# Mutating a minibinder around Tyr11 of an N-acetyltransferase domain-containing protein

A tyrosine, offering both an aromatic ring and a hydrogen-bonding hydroxyl, stood at the centre of the site on the target, an N-acetyltransferase domain-containing protein. Its partner was a 76-residue minibinder. All structures and binding changes described here were computed with a model, and none was measured.

Target sequence: MHVRSFQLSDYHSVTVLLQNCLSEDCFDETIKAFAKQLHWDGELVLVAEEQEEVIGLIIGTIDNDNGYYYRVAVEPSHRRKGVGKLLIESMRQRFLQRHVHKIIVNVDQFNERILPVYESAGYSASDFSRANGLSILKQASM

Starting binder sequence: MEVEDFLDENGDVDEEEFEEVLGMELSKFKRKVLKYAEEGDSERLIEFVEENFPQEYVDIVLGLSMLVEEKARRQQ

Here is the predicted structure of the unmutated complex.
């Protein structure tokens, strides 16, 4: 299992993955962000691959020197195998390469179960705060 | 430009905007997308998009194709 940047050949696999993971409203919003991030900086759209199968996706964005874990999706049959943790750690390294010093996580009512994934990646509930419906993850300077 | 610039208030692809900016009849685009999705043929879809749309729009058009596929799935 390894993480790499999205490639166009992943199109169908990513479509199916998101269909399996996301509600209809969440899917639509995710596709908008997905296409925008590919255009802006495709190196912040990562897939997890196992045995030539795409089993996870993370979309990261950078705005005003803040990194955002916008969306994490893991194929339901591959959950609790460390896929989400690997995706988050891989994106964190991509943010570090771009000199991001603060990471913000968007947690809403559709994403509340994502917090255990971040906790498995080494973040605690105290690393988050909420402002205007957005959870802000403070990250110590690296 | 972004994907949402090609969507109406219902989240469906706006036929007028799509055809005016991207230069293809929307019904043709939808038929091709759904054909390649049914066949599971990502390579043909990518080739179709890259051959018929300017490179600067490829990511947008792929996003639109994902929305077309999902809309069809919801109606089954």

That tyrosine, Tyr11, was surrounded by binder Leu45 from helix 3 and Leu62, Ser65, Met66 and Glu69 from helix 4. Helix 4 also covered the target's hydrophobic Phe27, Ile31, Phe34 and Leu38. At the edges, binder Glu2 formed a salt bridge with target Lys36, and binder Arg74 paired with target Glu24 and Asp28.

Each design below was compared with its parent, the best design up to that point.

## 1. M66L/E69N

M66L/E69N ranked far worse than the parent. In the starting binder, Met66 had lain against target Tyr11, Ile31 and Phe34, while Glu69 had touched Tyr11 and hydrogen-bonded to it. Both replacements were shorter and may have fallen short of these partners. However, the model could not place the variant reliably, and neither mutation could be blamed alone.

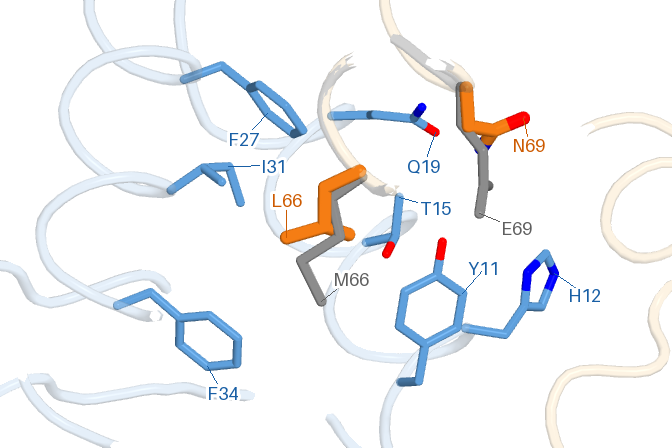
M66L/E69N laid onto the parent's pose near target Tyr11, Ile31 and Phe34, with old side chains in gray, new ones in orange and target residues in blue. In every panel, a dashed line is a polar contact in that particular model; only those that persist from model to model count as bonds in the text.

## 2. E4D/G63W

Computed binding dropped steeply with E4D/G63W. Binder Glu4, in a loop, had only grazed target Lys32, and Gly63 on helix 4 had just reached target Ile31 and Ala35. No dependable complex emerged. A glycine facing the target can let two helices approach closely, so tryptophan may have been too bulky, although the shortened loop residue could also have contributed.

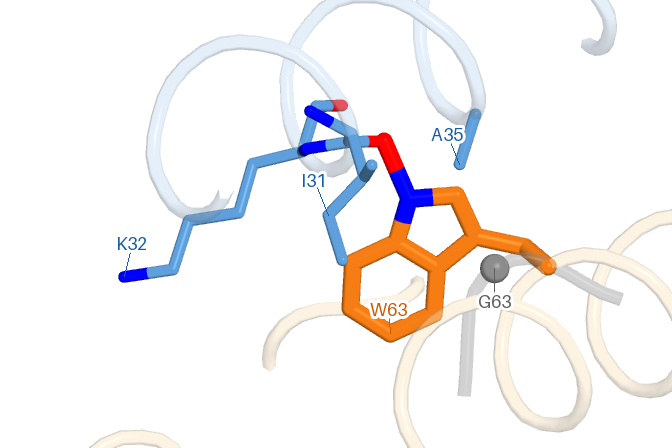
G63W beside target Ile31, Lys32 and Ala35.

## 3. R73E

R73E was predicted to impair binding severely. Arg73, near the end of binder helix 4, had rested against target Gln19, and the variant's binding mode was uncertain. The charge reversal added an acid to the part of the binder facing target Glu24 and Asp28, making repulsion a plausible cause.

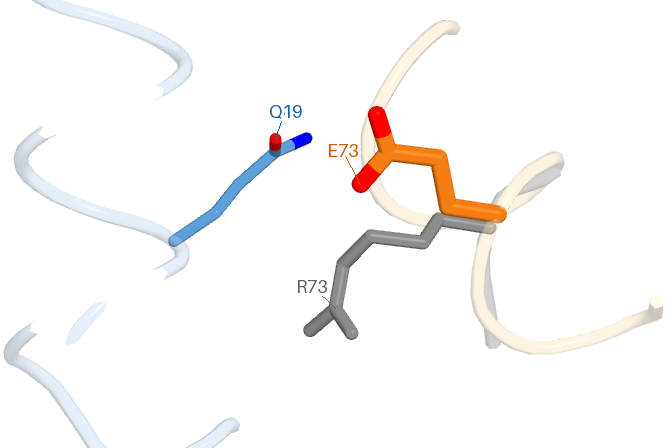
R73E superimposed on the parent's pose, next to target Gln19.

## 4. E2D/E69L

The E2D/E69L design scored far below the parent and had no trustworthy pose. Aspartate kept the charge of binder Glu2 but had less reach for the salt bridge to target Lys36. Leucine could not reproduce the hydrogen bond from binder Glu69 to target Tyr11. Either change might have accounted for the drop.

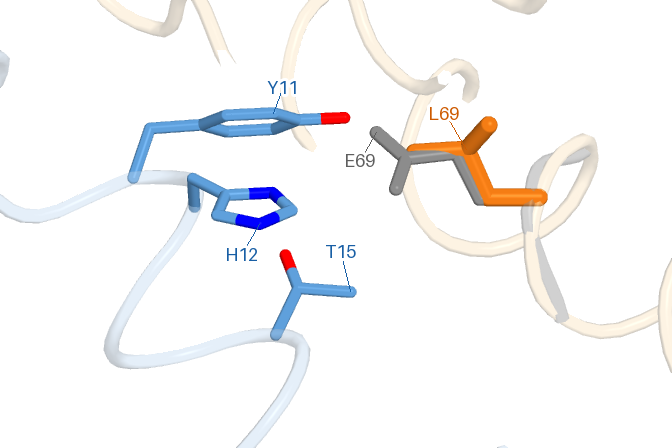
E69L overlaid on the parent's pose, with target Tyr11, His12 and Thr15.

## 5. L45R/L67F

With L45R/L67F, computed binding went down sharply. Binder Leu45 had touched target Tyr11, and Leu67 had nestled among target Phe27, Asp28 and Ile31. The new contacts could not be established. Arginine may have brought a charge into a partly buried spot, or the rigid phenylalanine ring may have fitted poorly in leucine's space.

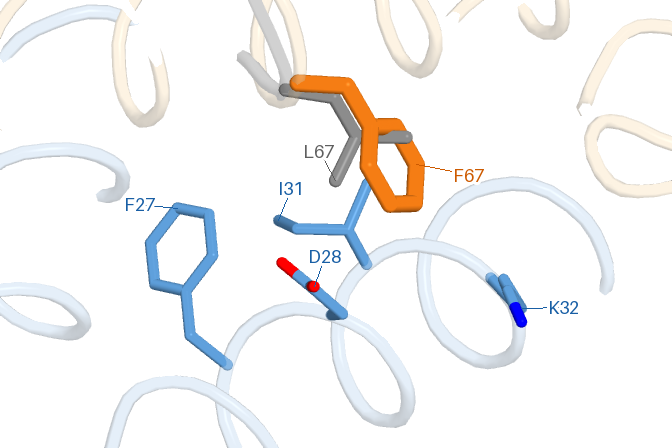
L67F placed in the parent's pose, among target Phe27, Asp28, Ile31 and Lys32.

## 6. D59H/E70A

D59H/E70A ranked far better and became the parent. On binder helix 4, Asp59 had contacted target Leu38, whereas histidine reached both Leu38 and His39. Binder Glu70 had hydrogen-bonded to target Gln19, but it also sat near the like-charged target Glu24. Alanine removed that charge, lay against Gln19 and Phe27, and hydrogen-bonded to Gln19 through its backbone.

Relief of repulsion and broader packing were both plausible contributors. The surroundings adjusted too: binder Ser42 gained contact with target Ser9 and Met66 with target Val14, while binder Ser65 lost its hydrogen bond to Tyr11 and Glu69 no longer leaned on that tyrosine.

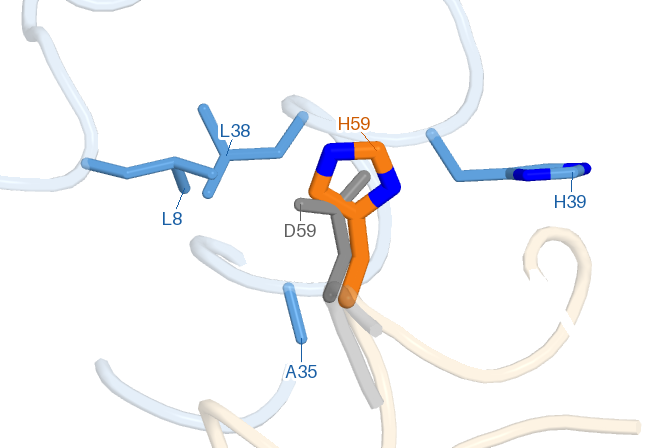
D59H with target Leu8, Ala35, Leu38 and His39.

## 7. H59I/E69L

H59I/E69L was predicted to impair binding greatly. Binder Ile59 touched target Ala35 and Leu38 but gave up His39. In the parent, Glu69 had hydrogen-bonded to target His12 and rested on Thr15, whereas leucine merely brushed Tyr11 and Gln19. Both hydrophobic replacements thus lost polar partners, which probably outweighed any packing they offered.

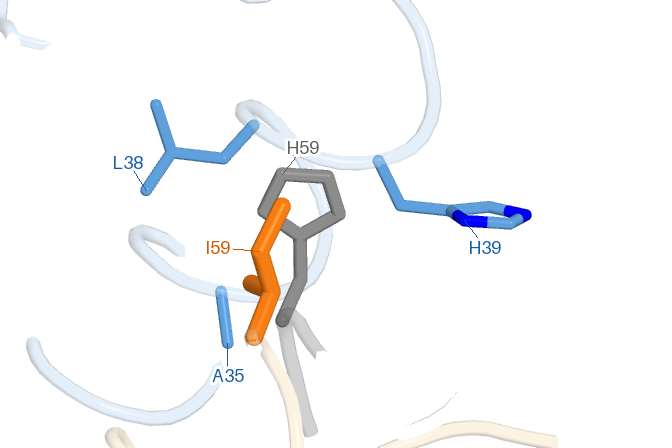
H59I facing target Ala35, Leu38 and His39.

## 8. V58I

V58I left computed binding essentially unchanged and was not kept. Neither valine nor isoleucine at this helix 4 position made a lasting contact with the target, which likely explained why the extra carbon mattered little. Binder Ser42 lost its hydrogen bond to the backbone of target Ser9 without evident cost.

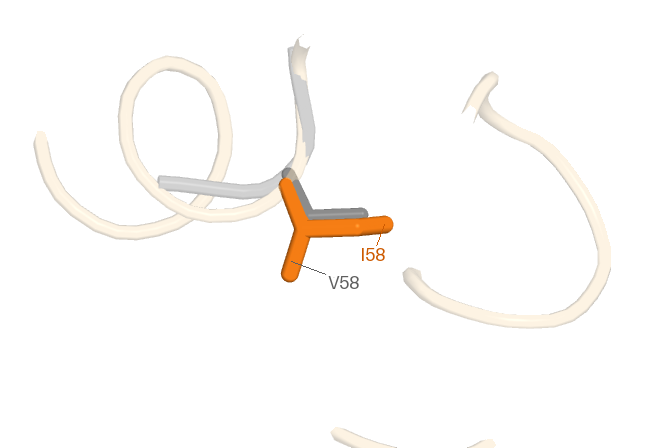
V58I, with no target residue near enough to be drawn.

## 9. L7A

L7A scored below the parent. Leu7, in a binder loop, had only skimmed target Lys32, and alanine made no persistent contact. Farther away, binder Ser42 let go of target Ser9, and His59 of target His39. The leucine may therefore have helped indirectly, by supporting the binder's shape or orientation.

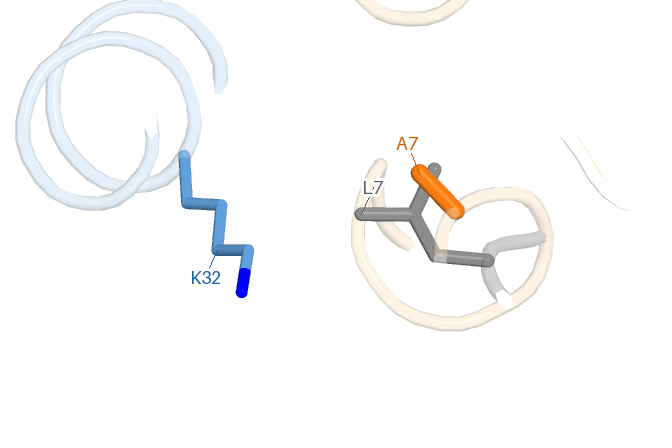
L7A near target Lys32.

## 10. I46V

Computed binding went up with I46V, and the mutation was carried forward. On binder helix 3, Ile46 had touched target Leu8, while valine touched both Leu8 and Tyr11. Valine retained the branched, hydrophobic character with one carbon fewer, perhaps letting the helix settle more snugly.

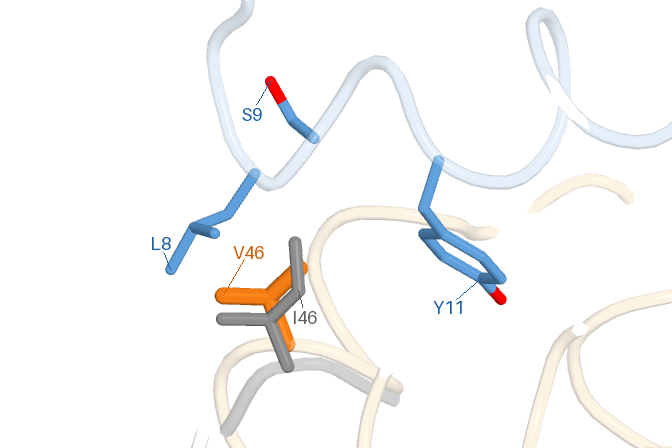
I46V alongside target Leu8, Ser9 and Tyr11.

## 11. E4L/H59N

E4L/H59N ranked far worse than its parent. Binder Glu4 had by now come to lie against target Lys32, but leucine hardly reached it and offered no complementary charge. Binder Asn59 held on to target Leu38 and lost His39. This hinted that polarity alone could not replace the histidine ring, although the two mutations' effects were not separated.

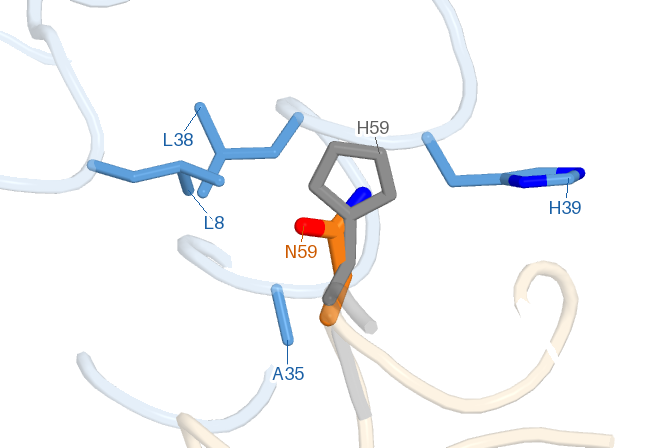
H59N with target Leu8, Ala35, Leu38 and His39.

## 12. E2Y/M66R

A large fall in computed binding followed E2Y/M66R. Binder Tyr2 still touched target Lys36 but could not form the salt bridge. Binder Met66 had filled a mostly hydrophobic pocket made of target Tyr11, Val14, Thr15, Ile31 and Phe34, and arginine lost Val14 and Phe34.

The binder also shifted, with Ser42, Leu45 and Val46 all leaving target Tyr11. Burying a charge is costly, so Arg66 was the likelier cause, though it was not tested alone.

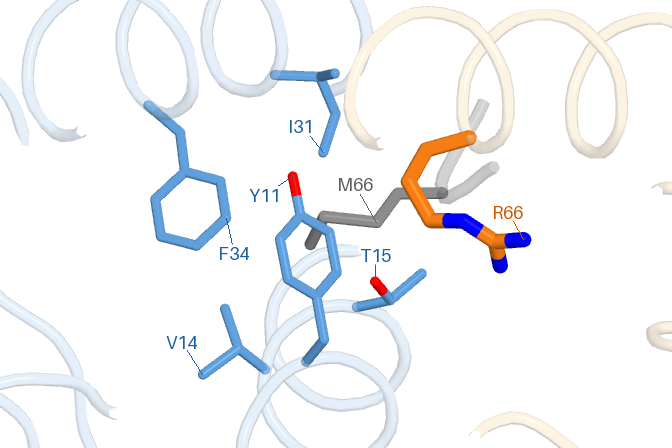
M66R among target Tyr11, Val14, Thr15, Ile31 and Phe34.

## 13. H59I/L67K

H59I/L67K scored far below the parent, and the model found no convincing placement for it. Binder His59 had contacted target Leu38 and His39, and Leu67 had covered target Phe27, Asp28 and Ile31. Lysine could in principle have paired with Asp28, but its charge may have suited the two hydrophobic neighbours poorly. Losing the histidine may have added to the penalty.

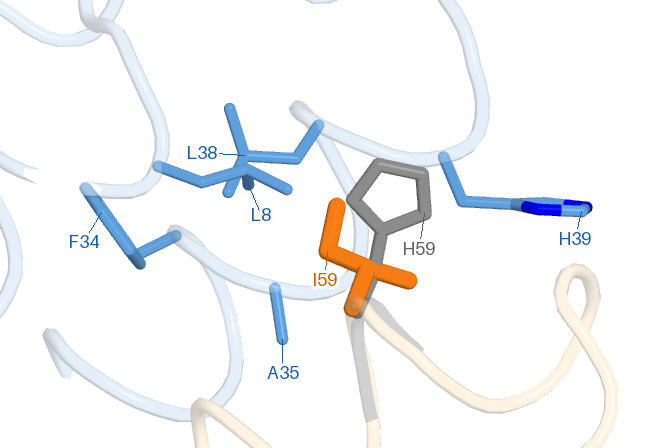
H59I mapped onto the parent's pose, near target Phe34, Ala35, Leu38 and His39.

## 14. A70L

A70L was predicted to impair binding strongly. Binder Leu70 kept the contact with target Phe27 but lost both the packing and the backbone hydrogen bond to Gln19. Elsewhere, binder Glu4 parted from target Lys32, and Val46 from target Tyr11. Alanine's small size apparently allowed a close approach that leucine obstructed.

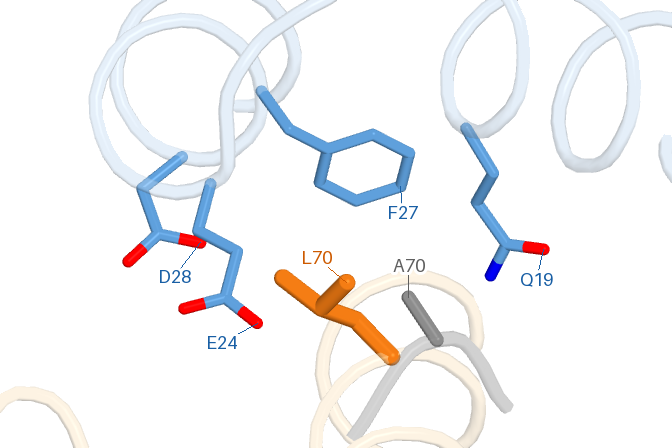
A70L beside target Gln19, Glu24, Phe27 and Asp28.

## 15. E69G

E69G sent computed binding far down. The hydrogen bond from binder Glu69 to target His12 disappeared, along with its contact with Thr15, and glycine supplied nothing in their place. This single mutation supported the value of glutamate here, although glycine's tendency to loosen a helix may also have played a part.

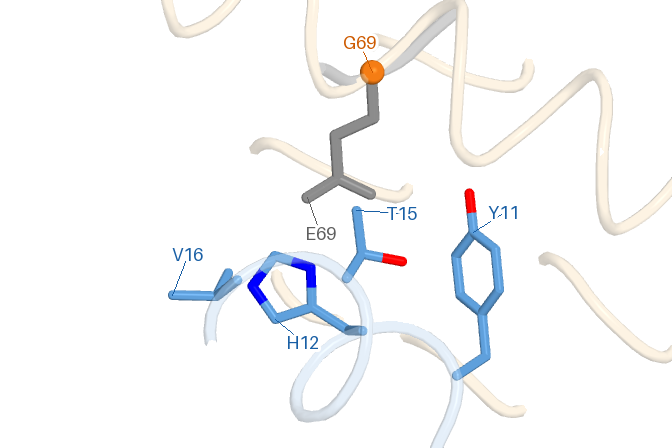
E69G opposite target Tyr11, His12, Thr15 and Val16.

## 16. L45F/L62I

L45F/L62I was predicted to improve binding, and both mutations were kept. Binder Phe45 lay against target Tyr11, as leucine had. Binder Leu62 had contacted target Phe6 and Tyr11, whereas isoleucine only grazed Leu8 and Tyr11. Binder Glu69 gained packing against target His12, while Glu2 lost its salt bridge to target Lys36.

Aromatic packing on Tyr11 may have compensated for the losses, but the contacts did not clearly explain the gain.

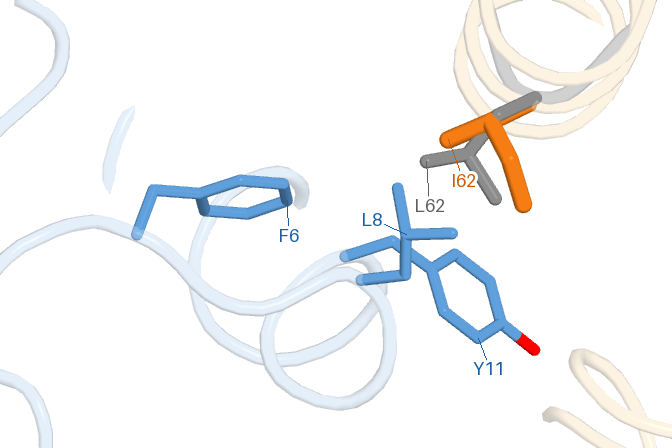
L62I with target Phe6, Leu8 and Tyr11.

## The best design

Design 16 was the best overall. It carried L45F/I46V/D59H/L62I/E70A, ranked far better than the starting binder and had a confidently predicted interface.

Final binder sequence: MEVEDFLDENGDVDEEEFEEVLGMELSKFKRKVLKYAEEGDSERFVEFVEENFPQEYVHIVIGLSMLVEAKARRQQ

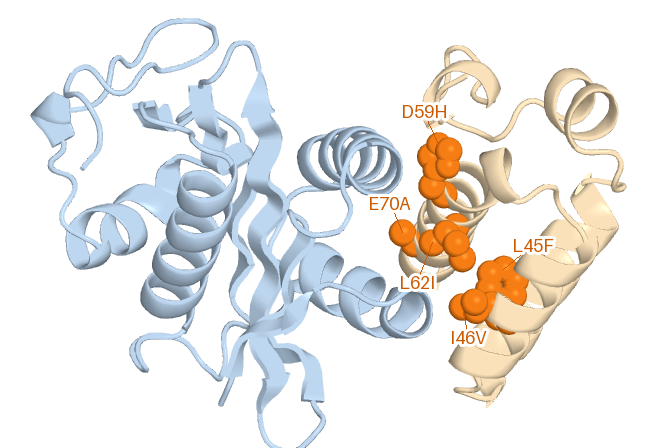
The whole final complex, with the target in pale blue, the binder in pale orange and side chains that differ from the start as orange spheres.

## What this target wants from a binder

The predictions favored a hydrophobic centre, with binder Met66 in the pocket between target Tyr11, Val14, Ile31 and Phe34, and Leu67 over target Phe27 and Ile31. On helix 3, they preferred a compact Val46 by target Leu8. An aromatic Phe45 against target Tyr11 was also favored, though tested only together with Ile62.

Around that centre, they favored binder Glu69 for target His12 and Thr15, and a small Ala70 and a long, positive Arg73 for target Gln19. Histidine was preferred at binder position 59, facing target His39, although that position was never changed alone. Complementary charges lined the final model's rim, where binder Glu4 met target Lys36 and the unvaried Arg74 met target Glu24 and Asp28.

Designs ranked worse when they put bulk at binder position 70 or an acid at 73, or trimmed away Glu69 or Leu7. Paired mutations also argued, less directly, against positive charges at 45, 66 and 67 and against a large side chain at 63.